Client: The target is a Trm112 family protein from Planctomycetota: MLDATLLNLLACPETKQSLRVASQVLVDAVNAAIERGELVNRASRKVERPVETLLIREDNEIAYPVWDDIPTLLIDEGIYIGRFVNQLSKSDRSS

The starting minibinder is: SLSSEDEYYIVLSKKFNEDILPILMKYAIKIIKQVAKKDKDIEEVDENPDWFYDKDKNELIVKYKIKKKGKIIPKQIIFEFLDKNQ

Predicted starting complex, target first:
Amino acid sequence: MLDATLLNLLACPETKQSLRVASQVLVDAVNAAIERGELVNRASRKVERPVETLLIREDNEIAYPVWDDIPTLLIDEGIYIGRFVNQLSKSDRSS
Amino acid sequence: SLSSEDEYYIVLSKKFNEDILPILMKYAIKIIKQVAKKDKDIEEVDENPDWFYDKDKNELIVKYKIKKKGKIIPKQIIFEFLDKNQ
């Protein structure tokens, strides 16, 4: 589990926008897509490993995966999350 | 710059202060352990890294050493702070 203070400090390496921790609803939806082989990252490589969590960029367009309690803050590892917009808006309001 | 040994460059959205230093050092130590775990040629790592804050670049530089193929190689992790005001 990442330290909340650390998470508040991290920024997107591309746009410098703030990041926030994804809700479990979004994480579950993303992991389901990963298990179905439906998700690619910005390098156009299939994401094959379920994430422990995601760091969502402030604009809600990109999330960075967290594996082994280490955020992967590489531009090419970013995951487009626009297809999960309903889970994102719902999770931001309901917790 | 340690071009061939530069492995981690992390951007932070707040300004540097000493209250966040322990949190950043914990994160740096996790990264150091992961480096050692992923490279089988690494024989030892320094789990007590030094740090230095570079005011001109607004960077916290965490310096550690690895032993690889019998050689001691200096490495670093750079935390760049975006907030320069104040």

Consultant: All structures and effects discussed here are computed, not measured in experiments.

Client: The first mutant makes two binder changes, S13K in a loop and I20N in the first helix. What happens?

Consultant: S13 hydrogen-bonds to the backbone of target N8 and L9, and I20 rests against that leucine. The pair is predicted to improve binding greatly and becomes the reference, the design to beat. K13 keeps bonds to both backbones, packs against target L9 and adds a hydrogen bond to target S18, while N20 still touches L9. Lysine's reach may help, though this mutant cannot separate the changes.

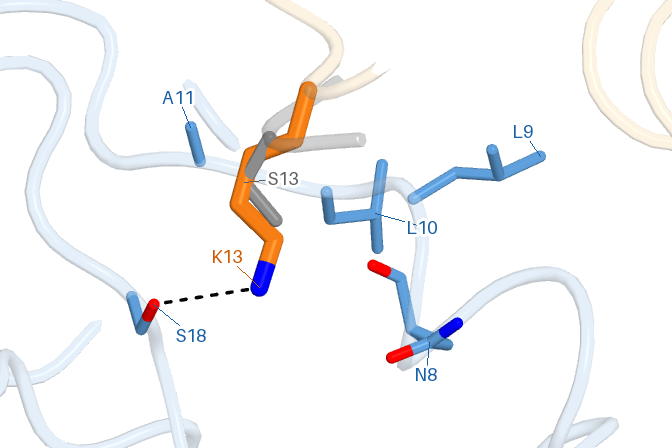
S13K beside target N8, L9 and S18, with the old side chain gray, the new one orange and target residues blue. Here and below, any dashes link polar atoms that lie close in one sampled model; the discussion ignores those that don't recur across predictions.

Client: What about I23L, K30E and K38Y, along the first helix?

Consultant: I23 touches target D3 and L6, K30 touches target I70, and K38 has no lasting partner. Predicted binding is essentially unchanged, so the reference stays. L23 adds target T5, E30 still meets I70, and Y38 reaches target R49 and D68. Binder K37 also forms a salt bridge with that aspartate. Extra contacts evidently need not bring a net gain.

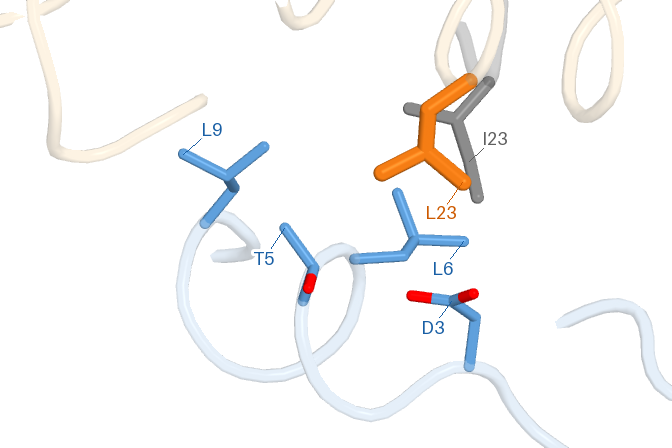
I23L with target D3, T5 and L6.

Client: And L12P, K13Q and K14A, where the first strand becomes a loop?

Consultant: All three old residues touch target L9; L12 also meets target L10, and K13 makes its hydrogen bonds. This mutant is predicted to impair binding severely. P12 still packs, but Q13 only grazes L9 and A14 loses steady contact. Proline restricts the backbone and might disturb the neighboring bonds, though any of the changes could contribute.

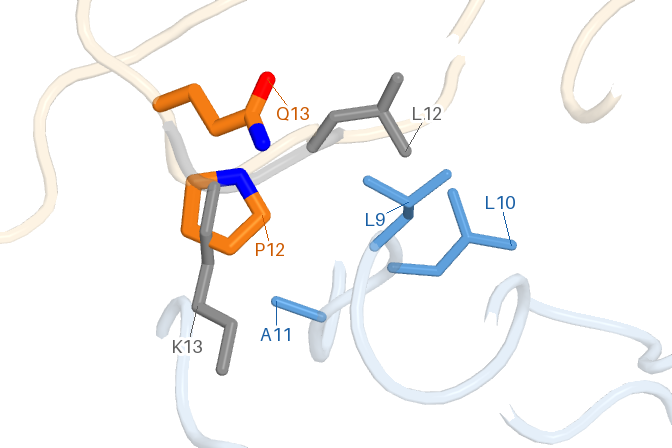
K13Q and L12P near target L9, L10 and A11, with the old binder overlaid on the new pose.

Client: How does Y27E fare alone?

Consultant: Y27, in the first helix, lies against target L6 and P71 and hydrogen-bonds to the P71 backbone. Glutamate is predicted to impair binding greatly. No reliable pose emerges, so its contacts are unknown. Presumably a charged side chain is a poor substitute for a ring on this nonpolar patch.

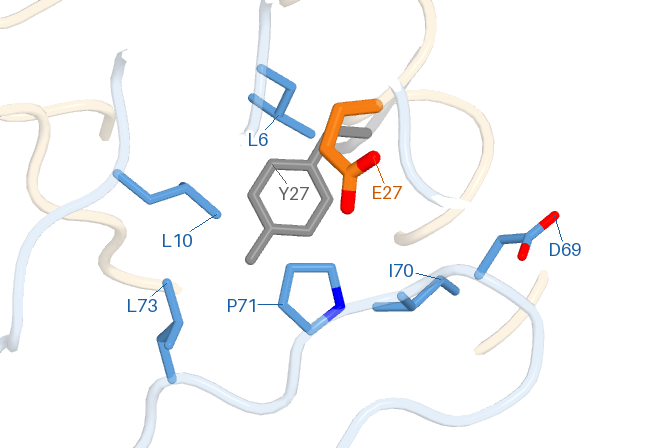
Y27E with target L6, I70 and P71.

Client: Suppose it is Y27F, together with Y8D and Q34E?

Consultant: Besides Y27's contacts, strand residue Y8 brushes target L74, and helix residue Q34 packs against target I70. The combination is predicted to impair binding. F27 keeps the packing but has no hydroxyl to bond with P71, D8 loses contact, and E34 sits near the like charge of target D68. Each is a plausible cost.

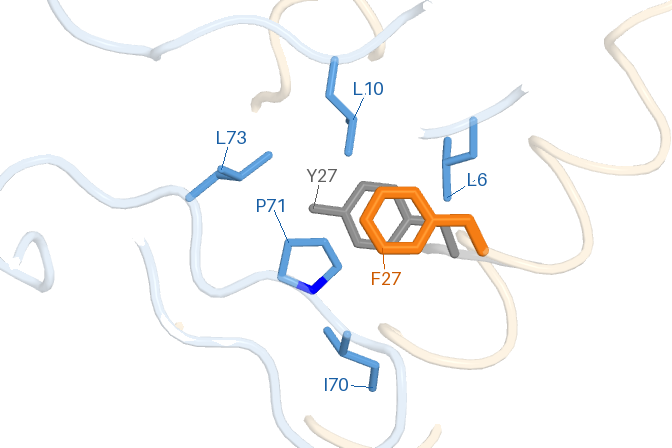
Y27F among target L6, I70 and P71.

Client: What do K14Q, I23W and I31F do?

Consultant: K14 touches target L9, I23 meets target D3 and L6, and helix residue I31 grazes target I70. Together the changes are predicted to impair binding. Q14 keeps its contact, W23 reaches target L2 and F31 finds target L74, but binder N20 leaves L9 and Y27 leaves L6. The larger rings may push the helix out of its seat.

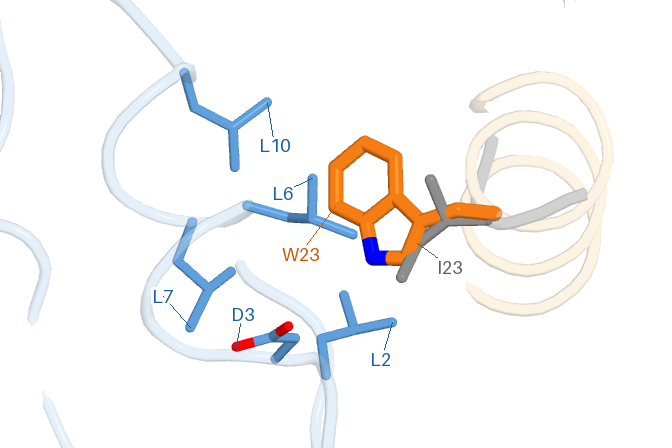
I23W beside target L2, D3 and L6.

Client: How about K14Y with K30F?

Consultant: These lysines lie against target L9 and I70, respectively. Here the prediction is a large impairment of binding. The pose shifts: Y14 stays on L9, but F30 moves to target M1 and D69, and binder K38 approaches the positive target R49. The rings may fit the original arrangement poorly.

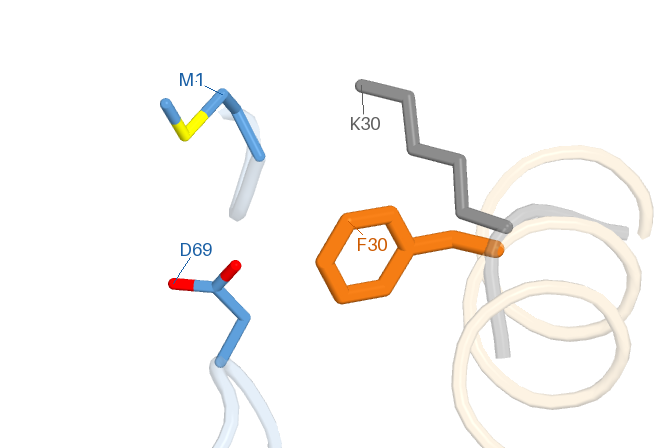
K30F near target M1 and D69, with the old binder overlaid on the new pose.

Client: What follows from V11F, K13V and Y27V?

Consultant: Strand residue V11 pairs its backbone with target A11 and touches target K16. K13 bonds to target N8, L9 and S18, and Y27 spans target L6 and P71. Binding is predicted to be greatly impaired. In a shifted pose, binder L12 takes over the A11 pairing, V13 loses the hydrogen bonds, and V27 keeps only L6. Disturbing both strand and helix probably removes what holds the binder in register.

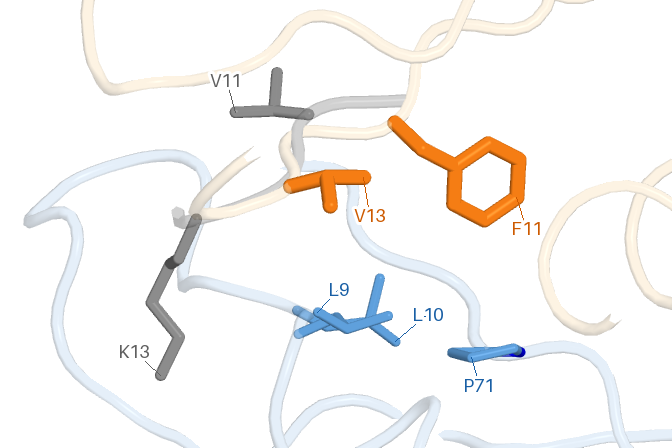
K13V and V11F with target L9, L10 and P71, the old binder overlaid on the new pose.

Client: And K14H, N20I and Q34I?

Consultant: K14 and N20 both touch target L9, and Q34 touches target I70. These changes are predicted to impair binding. H14 keeps L9, I20 scarcely reaches it, and I34 meets target D68 and I70. Binder Y27 loses its hold on target P71, which may outweigh a new salt bridge between binder K38 and target D68.

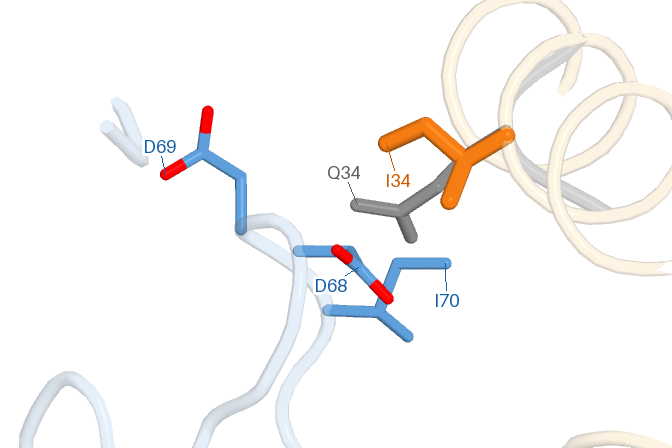
Q34I near target D68, D69 and I70, with the old binder overlaid on the new pose.

Client: What if the helix carries I23Y and Y27W?

Consultant: I23 and Y27 share target L6, with I23 also on target D3 and Y27 on target P71. The pair is predicted to impair binding severely, and the pose is too uncertain to assign contacts. Enlarging side chains one turn apart could overcrowd this surface.

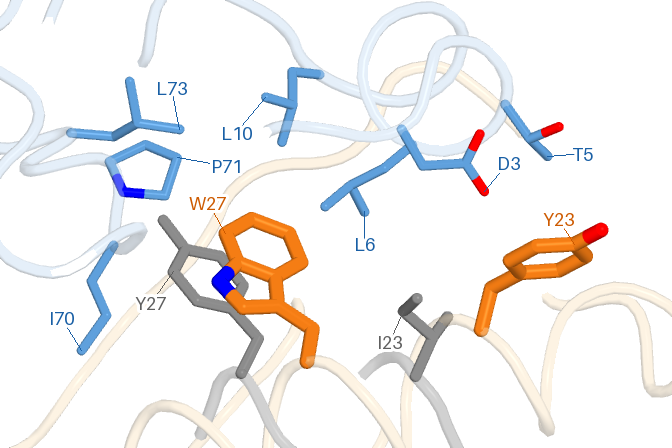
Y27W and I23Y around target D3, L6 and P71.

Client: How do Y8F, Y9F and K14R compare?

Consultant: Binder Y8 grazes target L74, its neighbor Y9 has no stable contact, and K14 touches target L9. The mutant is predicted to leave binding about the same and is not adopted. F8 packs against L74, F9 stays free, and R14 keeps K14's contact. Preserving the rings and the charge probably preserves the fit.

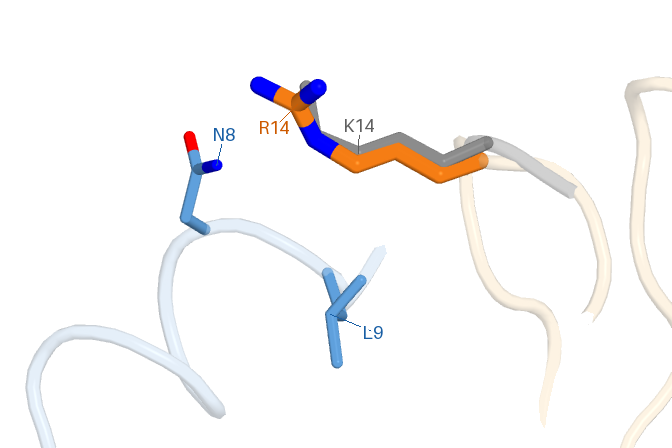
K14R beside target N8 and L9.

Client: What about L24Y by itself?

Consultant: L24, in the first helix, only brushes target L6 and L9. Tyrosine is predicted to impair binding greatly. It packs against L6, while binder N20 loses L9. The lightly touching leucine may occupy a space too tight for a ring.

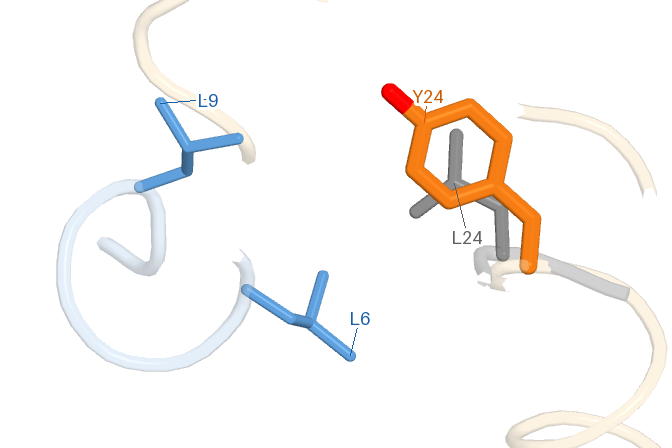
L24Y with target L6 and L9.

Client: And V11L with L12K in the strand?

Consultant: V11 pairs with target A11, and L12 lies on target L9 and L10. A large impairment of binding is predicted. The strand slips by one residue: binder I10 pairs with A11, L11 covers the leucines, and K12 takes K13's bonds to target L9 and S18. The slip probably keeps lysine off the nonpolar patch, at a cost to the overall fit.

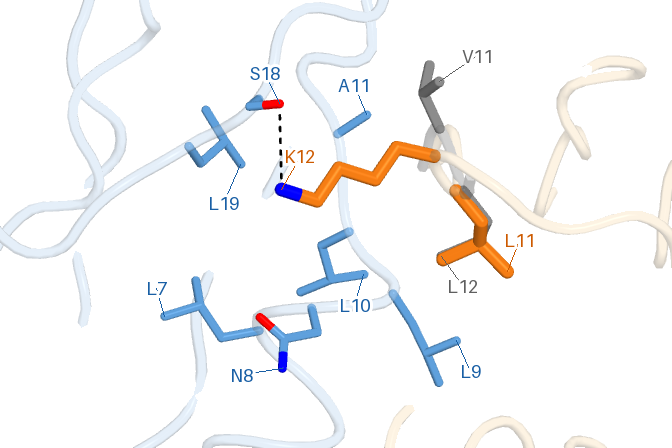
L12K and V11L near target L9, L10, A11 and S18, with the old binder overlaid on the new pose.

Client: What does K30I do?

Consultant: K30 rests on target I70. Isoleucine is predicted to impair binding, although it touches the same residue. The contacts do not explain this. Since glutamate was tolerated in an earlier combination, a flexible polar side chain may matter more than positive charge.

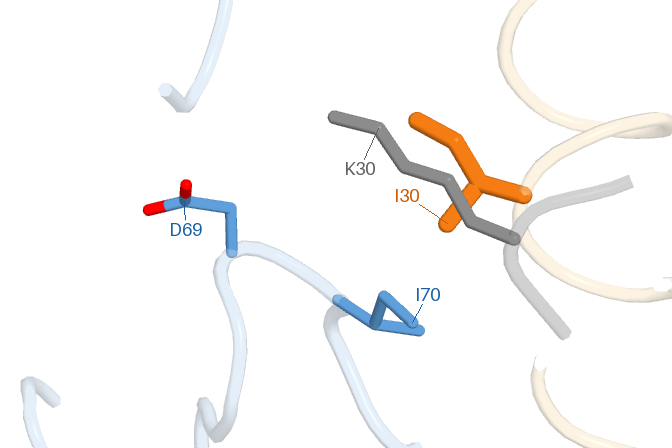
K30I beside target D69 and I70.

Client: And K38R?

Consultant: K38, farther along that helix, has no persistent target contact. Arginine is predicted to improve binding, and this mutant becomes the reference. R38 has no persistent contact either, so the reason is unclear.

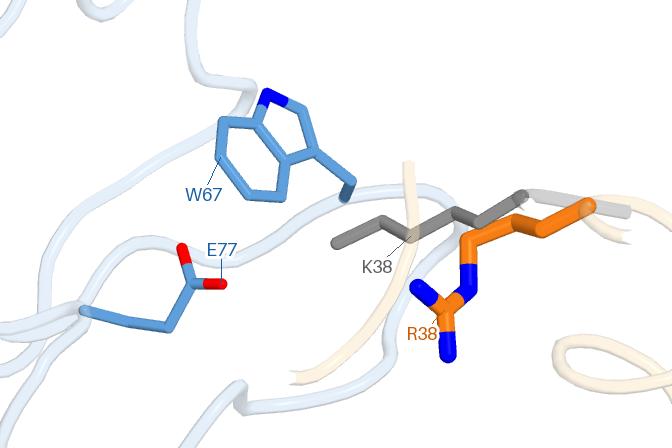
K38R with target W67 and E77.

Client: What happens with K13S, the starting residue?

Consultant: K13 packs against target L9 and A11 and hydrogen-bonds to target N8, L9 and S18. Reverting it is predicted to impair binding greatly. Serine still bonds to the N8 and L9 backbones but loses the packing and S18. This isolates lysine's contribution and suggests that its length and polar tip both help.

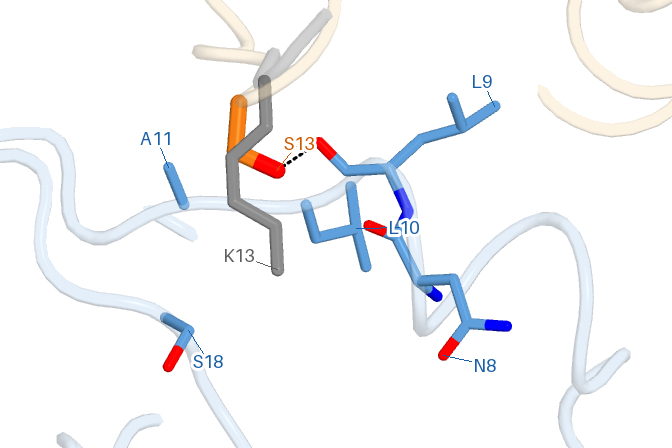
K13S near target N8, L9, A11 and S18.

Client: How about E5M, V11I and E80L?

Consultant: Loop residue E5 and fifth-strand residue E80 have no steady partners, while V11 pairs with target A11 and touches target K16. The trio is predicted to improve binding and becomes the reference. M5 reaches target L74, I11 keeps the pairing, and L80 stays free. Binder Y8 gains a hydrogen bond to the target L73 backbone, though K13 loses its bond to target N8. Better coverage around L74 may explain the gain, but no change is isolated.

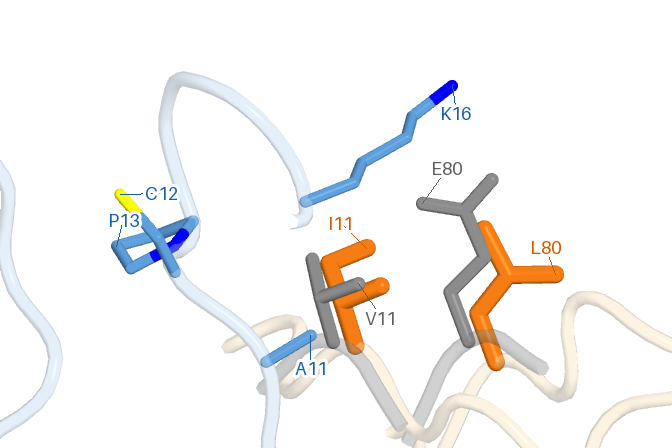
V11I and E80L with target A11, P13 and K16.

Client: And Y8Q?

Consultant: Y8 now bonds to target L73 and packs against target L74. Glutamine is predicted to impair binding. It makes no steady contact, and binder L2 and M5 also leave L74. The ring probably supports this small nonpolar cluster.

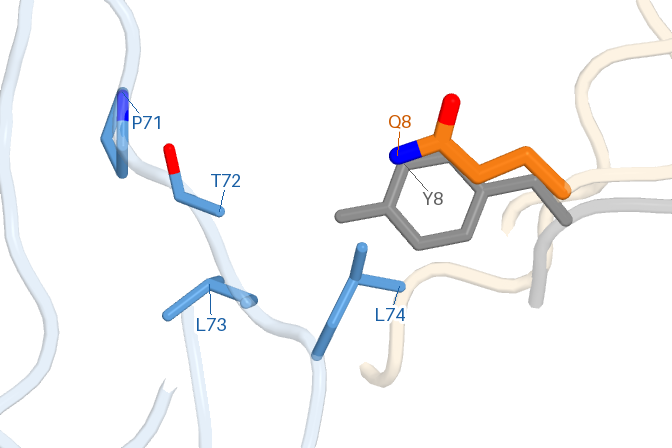
Y8Q beside target L73 and L74.

Client: Which design is best overall?

Consultant: The reference carrying E5M, V11I, S13K, I20N, K38R and E80L, with a confidently modelled interface, is predicted to improve binding greatly over the start. Its sequence is: SLSSMDEYYIILKKKFNEDNLPILMKYAIKIIKQVAKRDKDIEEVDENPDWFYDKDKNELIVKYKIKKKGKIIPKQIIFLFLDKNQ

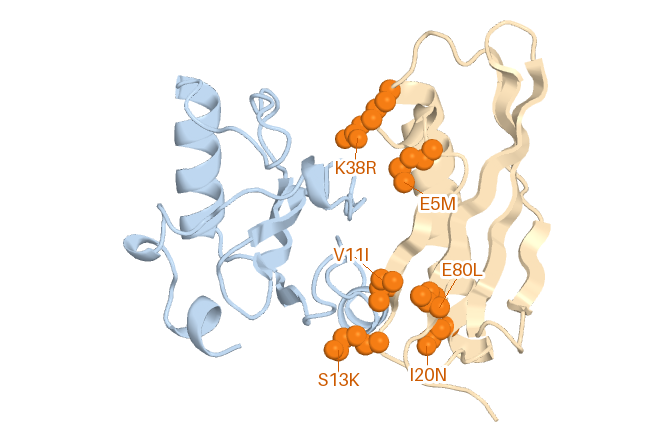
The final complex, with the target pale blue, the binder pale orange and side chains that differ from the start as orange spheres.

Client: What does this target want from a binder?

Consultant: The predictions favor a strand held in register, with valine or isoleucine at binder position 11 pairing with target A11, leucine at 12 covering target L9 and L10, and lysine at 13. Beside it, they favor a helix with medium aliphatic residues at 23 and 24 near target L6, and tyrosine at 27 packing there and bonding to target P71. Flexible polar residues suit 30 and 34 beside target I70. An aromatic ring at 8, probably helped by methionine at 5, covers target L74. Arginine is favored at 38 for unclear reasons, while N20 and L80 are never tested alone.

They disfavor serine at 13, glutamine at 8, tyrosine at 24, glutamate at 27 and isoleucine at 30. Combined changes also caution against proline or lysine at 12 and bulky rings at 23 or 30.